Interviewer: The target is a 4-oxalocrotonate tautomerase domain-containing protein from Oceanospirillaceae: MPFIHIKSLPFETAIDIQPVVEAITLDFAKGTDVAAEHVSATWEFFNAGHYAVAGKAPKYQPENSHPILVDLLAPDFHSKAHIEKMLSIVAESVSKRLGVSINNIFVNHRQAATGMVFDQGKVVRW

The starting design is a 66-residue minibinder: GLSQSEQIRDILERYSAEAARAGSLEEAERVGERGVAEWRELNPDVDDYAVDFMRNYTRSAWRRAN

Predicted starting complex, target first:
């Protein structure tokens, strides 16, 4: 953890997601001072037509109307300032690596409490 | 008083600020270990996975300032 989950409609122009998610983990680690070995990122495409905003569910990811949706999970011991930096860095990284407007990215931060995460064979406490 | 989460955040912030003012990376790393020790006093069952954030934050704070 942190854990970054990115969701969008399919892109009309094919994008190789593997180097994108790889780069996002490294951009995040560098920008937020979190060791890269703690950062994971996943990508998921909605099926065409399975993401609606204001009554419209298009086949392909629009440039403006449907933000790329990002969930950011981090332990609850990060300060407000660190969380704000995490939010900015992940949005900037997604924008840069996909070549999309930062204005069309939505990031939601959620906190994990001590004892509420199983990782590396155990329940993790902090 | 502060919640446990707030106390941990305070520890991370204080030791990062001190590490930024250290005279060397080695000194900043010693500051980080003092932060780990204080965190373990607050929560004796804290996982090594979690305290690694303290070590990384103090090193990075020093590098950003120096």
């Amino acid at each position: 953890m942190p854990f970054i989950h990115i969701k969008s409609l399919p892109f009309e122009t094919a994008i190789d997601i593997q180097p994108v998610v790889e780069a996002i983990t490294l951009d995040f680690a560098k920008g937020t001072d979190v060791a890269a070995e703690h950062v994971s990122a996943t990508w998921e495409f909605f099926n065409a037509g399975h993401y609606a905003v204001a009554g419209k569910a298009p086949k392909y990811q629009p440039e403006n109307s449907h933000p790329i949706l990002v969930d950011l999970l981090a332990p609850d011991f990060h300060s407000k300032a660190h969380i704000e930096k995490m939010l900015s860095i992940v949005a900037e990284s997604v924008s840069k690596r996909l070549g999309v407007s930062i204005n069309n990215i939505f990031v939601n931060h959620r906190q994990a409490a001590t004892g509420m995460v199983f990782d590396q064979g155990k329940v993790v406490r902090w | 008083g502060l919640s446990q989460s707030e106390q941990i955040r305070d520890i991370l912030e204080r030791y990062s600020a001190e590490a930024a003012r250290a005279g060397s990376l080695e000194e900043a790393e010693r500051v980080g270990e003092r932060g780990v020790a204080e965190w373990r006093e607050l929560n004796p069952d804290v996982d090594d996975y979690a305290v690694d954030f303290m070590r990384n934050y103090t090193r990075s704070a020093w590098r950003r300032a120096n």

Where do they meet?

Designer: Binder helix 1 lies along the target loop from Asp76 to Ser79. Helix 2 and the following loop reach target Trp126, with that loop also running beside Lys122 to Arg125. Helix 3 faces target Asp33 to His38 and extends to Phe77, His78 and His82. All structures and outcomes here are computed, and none has been confirmed by experiment.

Interviewer: With that design as the baseline, is predicted binding lower or higher after Leu12Met?

Designer: Neither; it is essentially the same, so leucine stays. Both side chains rest against target Phe77 from helix 1, and one hydrophobic residue apparently stands in for the other.

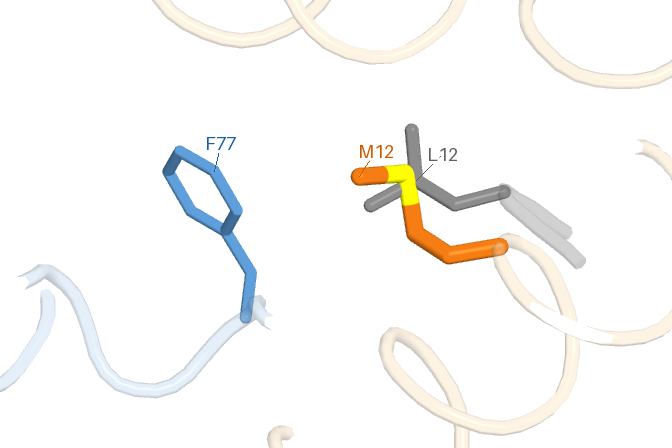
Leu12Met beside target Phe77, with the old side chain gray, the new one orange and target residues blue. Here and below, any dashes link polar atoms that lie close in one sampled model; the discussion ignores those that don't recur across predictions.

Interviewer: Judge the Asp47Ala mutant: does predicted binding drop?

Designer: No, it climbs sharply, and this becomes the baseline. The loop residue gives up a salt bridge to target Lys122 and contact with Val124, but keeps its backbone hydrogen bond to Arg125. Meanwhile binder Ala50 reaches target Phe77, and binder Phe53 reaches Asp33 and His82. Helix 1 loses some contacts, but helix 3 may seat better.

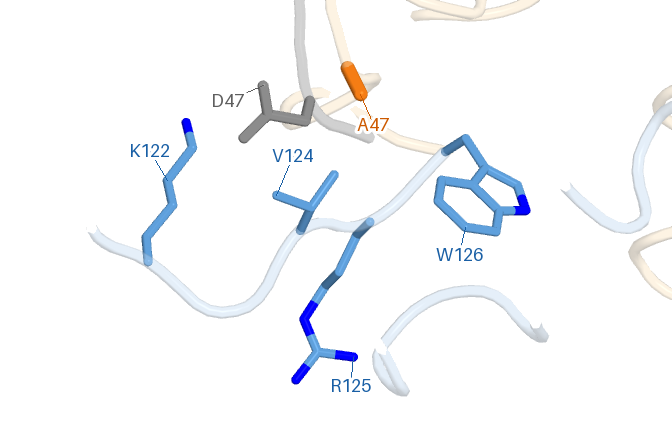
Asp47Ala with target Lys122, Val124, Arg125 and Trp126.

Interviewer: If the baseline acquires Ala47Ser/Asp48Tyr, which way is binding expected to move?

Designer: Downward, most likely. Serine keeps the backbone pairing with target Arg125. On helix 3, tyrosine still touches target His38, but trades aspartate's hydrogen bond to Gln120 for one to Asp119. These contacts don't explain the decline, and either substitution could be responsible.

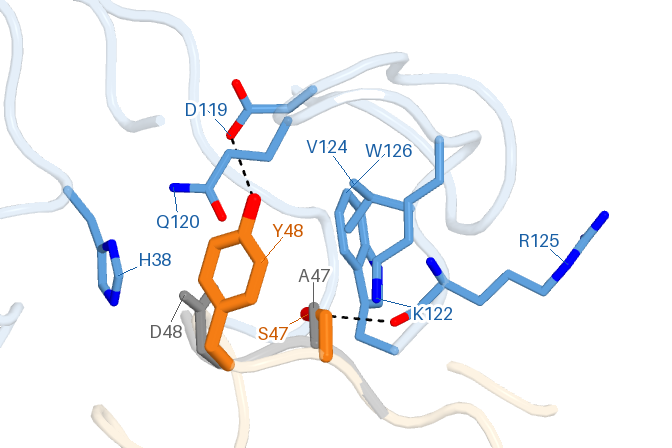
Ala47Ser/Asp48Tyr with target His38, Asp119, Gln120 and Arg125.

Interviewer: Suppose someone swaps in Tyr49Phe/Asn56Ser. Is that a predicted upgrade?

Designer: No, a large downgrade. Without its hydroxyl, binder residue 49 loses the hydrogen bond to target Asp119, though the ring gains nonpolar neighbors. Ser56 still bonds to the backbone of target Asp33 but lacks asparagine's packing there, and binder Phe53 loses Asp33 and His82. This mutant alone cannot apportion the damage.

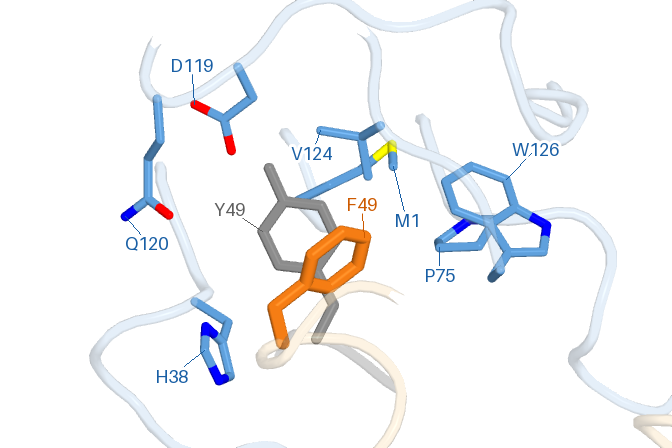
Tyr49Phe with target Met1, His38, Pro75, Asp119 and Trp126.

Interviewer: Compare Val46Lys/Asn56Phe with the baseline: which is predicted to bind more tightly?

Designer: The baseline, by far. There, binder Val46 lies against target Trp126, and binder Asn56 bonds to Asp33. The mutant cannot be placed reliably on the target, so its contacts are unknown. A charge replacing a nonpolar contact could hurt, as could a bulky ring replacing a hydrogen-bonding amide.

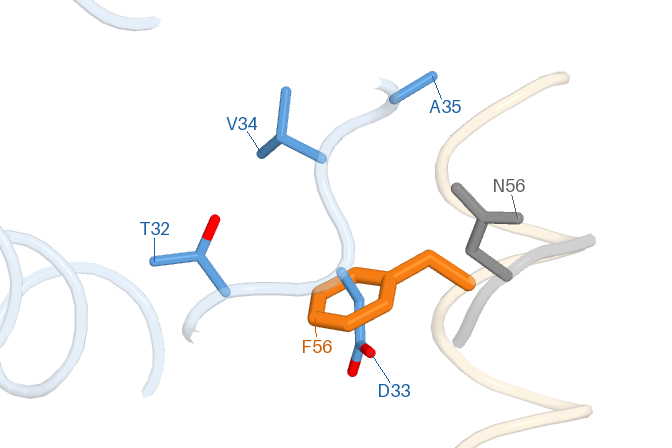
Asn56Phe, laid onto the earlier design's pose, with target Thr32 to Ala35.

Interviewer: Is computed binding lower or higher after Arg9Ser/Trp39Met?

Designer: Essentially the same, so neither is kept. Ser9 bonds to the target backbone at Phe77, where arginine uses Asp76 and His78. Met39, on helix 2, loses tryptophan's contacts with target Phe77 and Trp126. New packing by binder Ser5 and Ile8 may compensate.

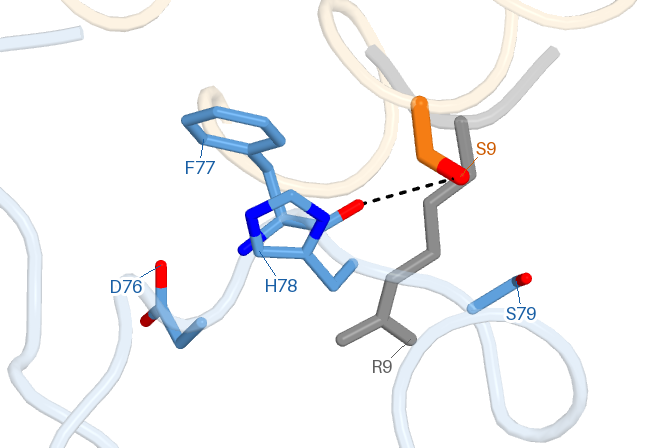
Arg9Ser with target Asp76 to Ser79.

Interviewer: Judge Asp45Trp: does modelled binding drop?

Designer: Yes, it drops. Either side chain at this loop position only grazes target Arg125, so the contacts offer no explanation. A large hydrophobic ring may simply have nothing to bury itself against here.

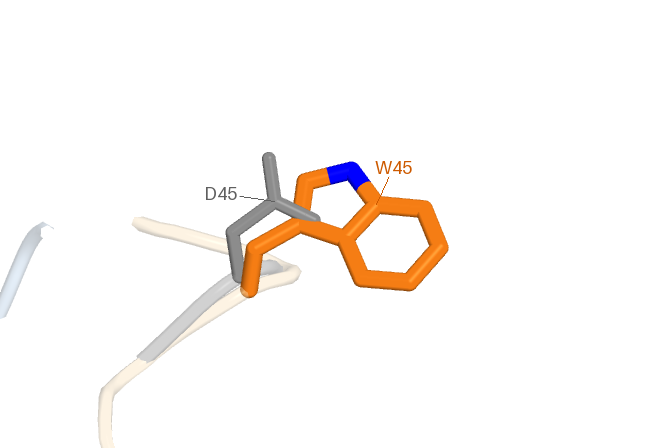
Asp45Trp, with no target residue close enough to draw.

Interviewer: If the baseline takes on Asp48His, where does predicted binding go?

Designer: Downward, most likely. Aspartate sits against target His38 and hydrogen-bonds to Gln120, whereas histidine loses that bond and hardly reaches His38. Tyrosine also loses the bond, suggesting that a compact carboxylate suits this spot better than a ring.

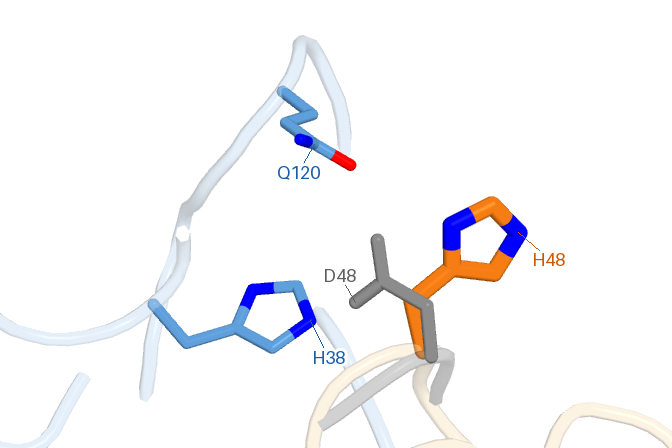
Asp48His with target His38 and Gln120.

Interviewer: Would Ala47Ser/Tyr57Leu be an upgrade in the predictions?

Designer: No, a downgrade. Ser47 preserves the backbone bond to target Arg125. On helix 3, Leu57 loses tyrosine's hydrogen bond and packing with target His82 and only brushes Asp33. That is the visible loss, but both Ser47 mutants so far fall behind, so serine is also suspect.

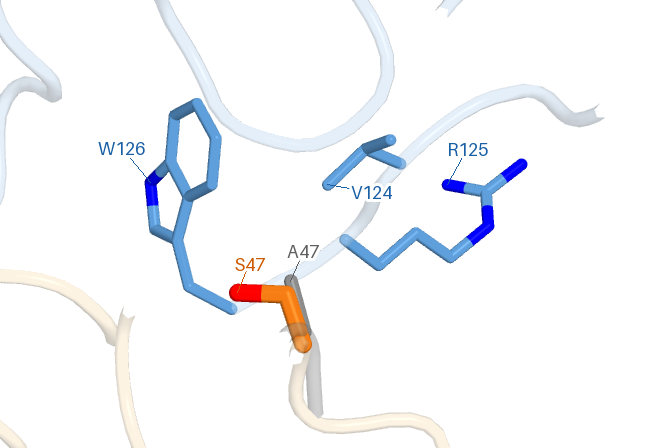
Ala47Ser with target Val124, Arg125 and Trp126.

Interviewer: Compare Tyr57Phe with the baseline: which has the tighter modelled binding?

Designer: Neither; they look equivalent, and tyrosine stays. Phenylalanine also gives up target His82, while binder Trp39 gains a bond to the backbone of target Trp126. The link from residue 57 to His82 therefore looks dispensable.

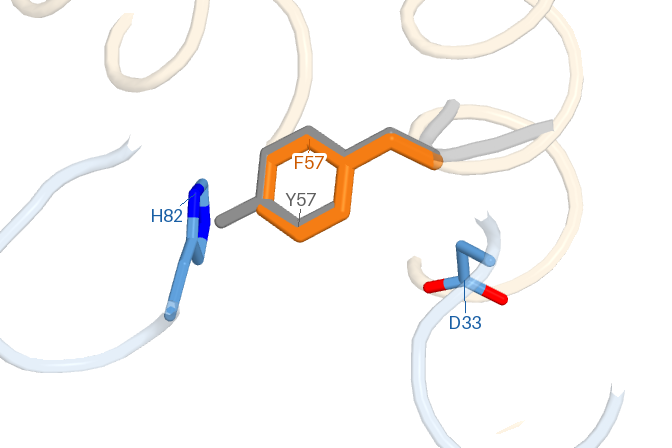
Tyr57Phe with target Asp33 and His82.

Interviewer: Is predicted binding lower or higher after Asn56Ser alone?

Designer: Much lower. Serine retains the bond to the backbone of target Asp33 but loses the packing, and binder Phe53 again parts from Asp33 and His82. Asparagine's extra reach may help position helix 3. This substitution could account for the fall with Tyr49Phe/Asn56Ser, leaving the effect of Tyr49Phe unresolved.

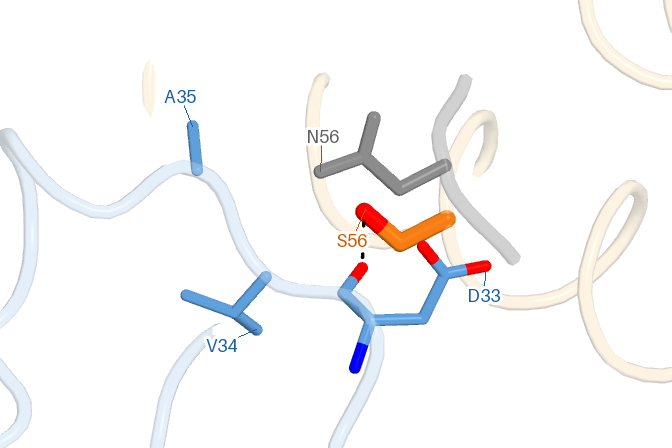
Asn56Ser with target Asp33, Val34 and Ala35.

Interviewer: Judge Phe53Asn: does computed binding drop?

Designer: Yes, steeply. From helix 3, phenylalanine spans target Asp33 and Val34 on one side and Phe77, His78 and His82 on the other. The mutant has no trustworthy bound arrangement, but a small polar amide is unlikely to fill that space.

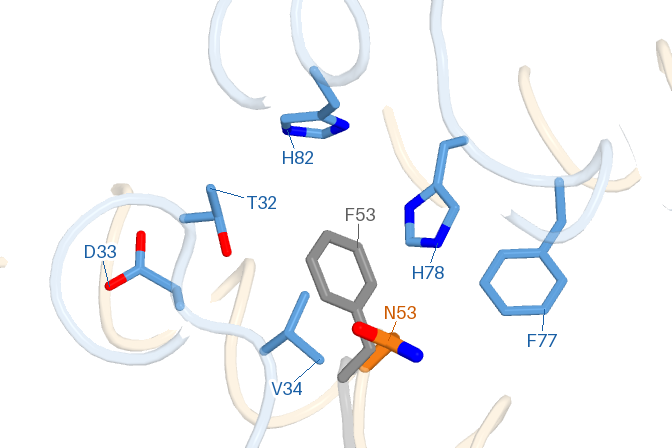
Phe53Asn with target Asp33, Val34, Phe77, His78 and His82.

Interviewer: Imagine the baseline with Asn56His/Tyr57Arg. Which way is binding expected to move?

Designer: Downward, most likely. His56 touches target Asp33 and Ala35 but lacks the backbone hydrogen bond. Arg57 leaves target His82 for a salt bridge with Asp33. The new charge pair apparently fails to offset the losses, though the two effects cannot be separated.

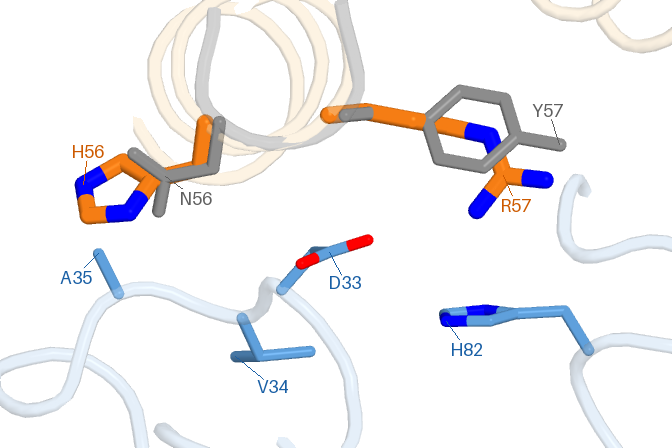
Asn56His/Tyr57Arg with target Asp33, Val34, Ala35 and His82.

Interviewer: Suppose Phe53His goes in. Is that a predicted upgrade?

Designer: No, a large downgrade. Histidine bonds to the backbones of target Met1 and Ala35 and lies against Val34, Ala35 and His38, abandoning Phe77, His78 and His82. The polar ring seems to find different partners at the expense of phenylalanine's bridging role.

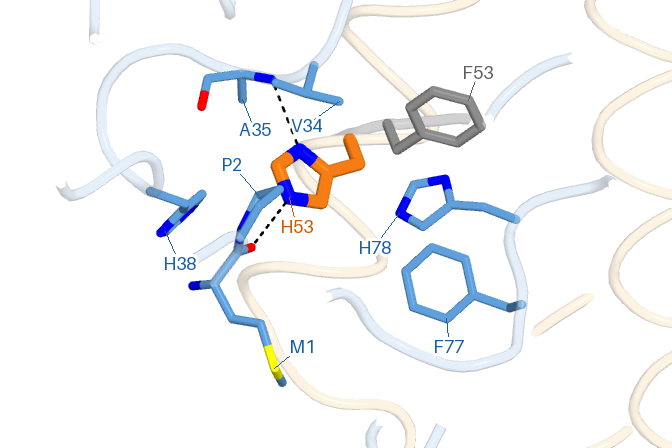
Phe53His with target Met1, Val34, Ala35, His38 and Phe77.

Interviewer: Between Asn43Val and the baseline, which is predicted to bind more tightly?

Designer: The Asn43Val mutant, which becomes the baseline. In the binder loop, asparagine touches target Trp126 and bonds to its backbone. Valine forgoes that bond and nestles against both Arg125 and Trp126. Nonpolar packing appears to be worth more here than the polar contact.

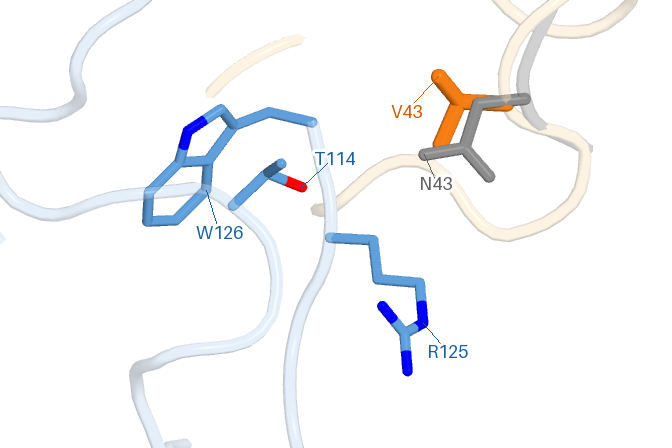
Asn43Val with target Thr114, Arg125 and Trp126.

Interviewer: Is modelled binding lower or higher after Ile8Ala/Leu12Tyr?

Designer: Higher, and both join the baseline. Ala8 largely withdraws from target Phe77, while Tyr12 keeps leucine's contact with it and adds hydrogen bonds to the backbones of Phe77 and Ser79. Binder Gln4 and Tyr49 also gain bonds to target Thr114 and Asp119, respectively. Alanine may make room for tyrosine a helical turn away, but the credit belongs to the pair.

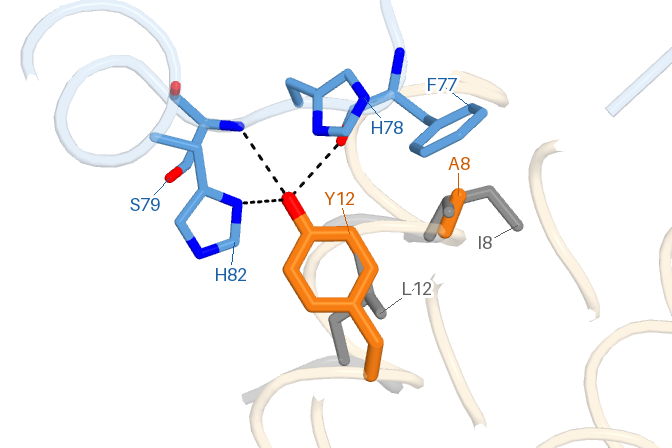
Ile8Ala/Leu12Tyr with target Phe77, His78, Ser79 and His82.

Interviewer: Judge Phe53His on this baseline: does predicted binding drop?

Designer: Yes, sharply again. Histidine bonds to the same target backbone sites, Met1 and Ala35. It keeps Phe77 this time but loses Asp33, His78 and His82, and binder Tyr12 loses its hydrogen bonds. Touching Phe77 does not seem to be enough.

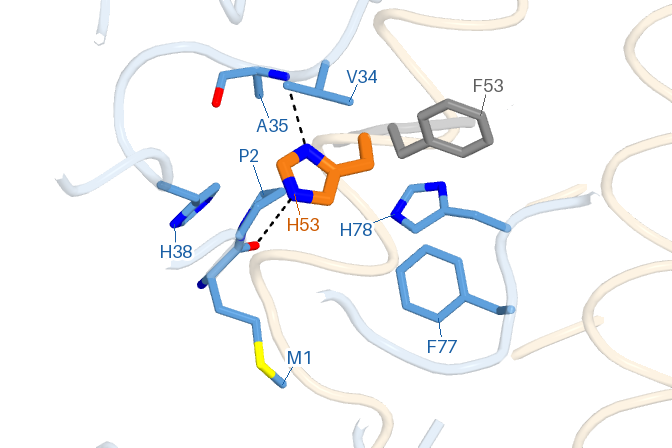
Phe53His with target Met1, Ala35, His38, Phe77 and His78.

Interviewer: If the baseline acquires Asp45Gln, where does computed binding move?

Designer: Probably nowhere, so aspartate stays. Both residues only skim target Arg125. The negative charge looks unnecessary, which suggests that tryptophan's penalty comes from something other than removing it.

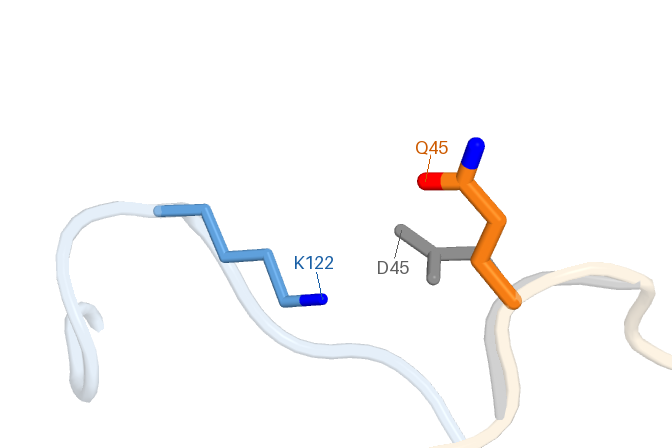
Asp45Gln with target Lys122.

Interviewer: Suppose someone swaps in Tyr57Leu alone. Is that an expected upgrade?

Designer: No, more of a wash, and it is not kept. In this baseline tyrosine only brushes target Asp33, and leucine makes similarly faint contact with Asp33 and His82. That points toward serine as the liability in Ala47Ser/Tyr57Leu, although the baselines differ.

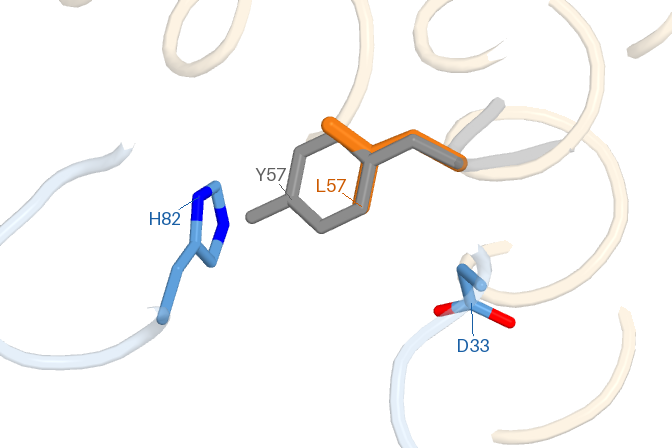
Tyr57Leu with target Asp33 and His82.

Interviewer: Which design ranks best overall?

Designer: The Ile8Ala/Leu12Tyr/Asn43Val/Asp47Ala mutant, which has a confidently modelled interface and is predicted to bind far better than the start: GLSQSEQARDIYERYSAEAARAGSLEEAERVGERGVAEWRELVPDVADYAVDFMRNYTRSAWRRAN

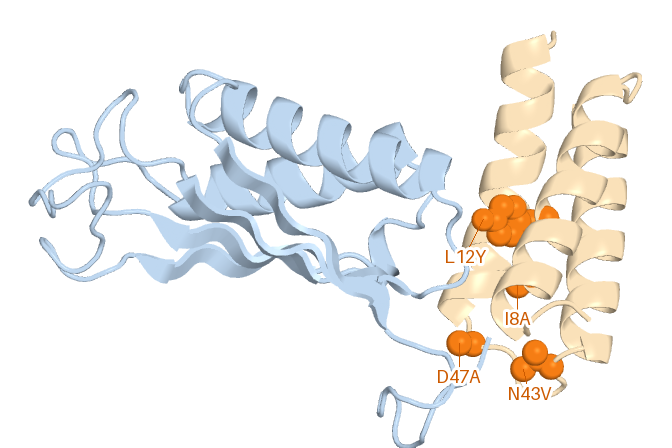
The final complex, with the target pale blue, the binder pale orange and the Ile8Ala/Leu12Tyr/Asn43Val/Asp47Ala side chains as orange spheres.

Interviewer: What does this target want from a binder?

Designer: On helix 3, the predictions favor Phe53 as a nonpolar ring bridging target Asp33, Phe77, His78 and His82, and Asn56 as an amide that both touches Asp33 and bonds to its backbone. They prefer Asp48 beside target His38. Binder Tyr49 links target Met1, His38, Asp119 and Trp126, though its own contribution is not isolated.

In the binder loop, they favor small nonpolar residues: Val43 against target Arg125 and Trp126, and Ala47 where the backbones pair. On helix 1, they favor Ala8 together with Tyr12, whose ring and hydroxyl engage the target's Phe77 loop.

Binder position 57 tolerates phenylalanine or leucine, and 45 tolerates glutamine. The predictions argue against polar replacements at 53, serine at 56, histidine at 48, tryptophan at 45, and aspartate or possibly serine at 47. At this site, they tend not to reward a new hydrogen bond or salt bridge that comes with disturbed contacts at binder positions 53 and 56.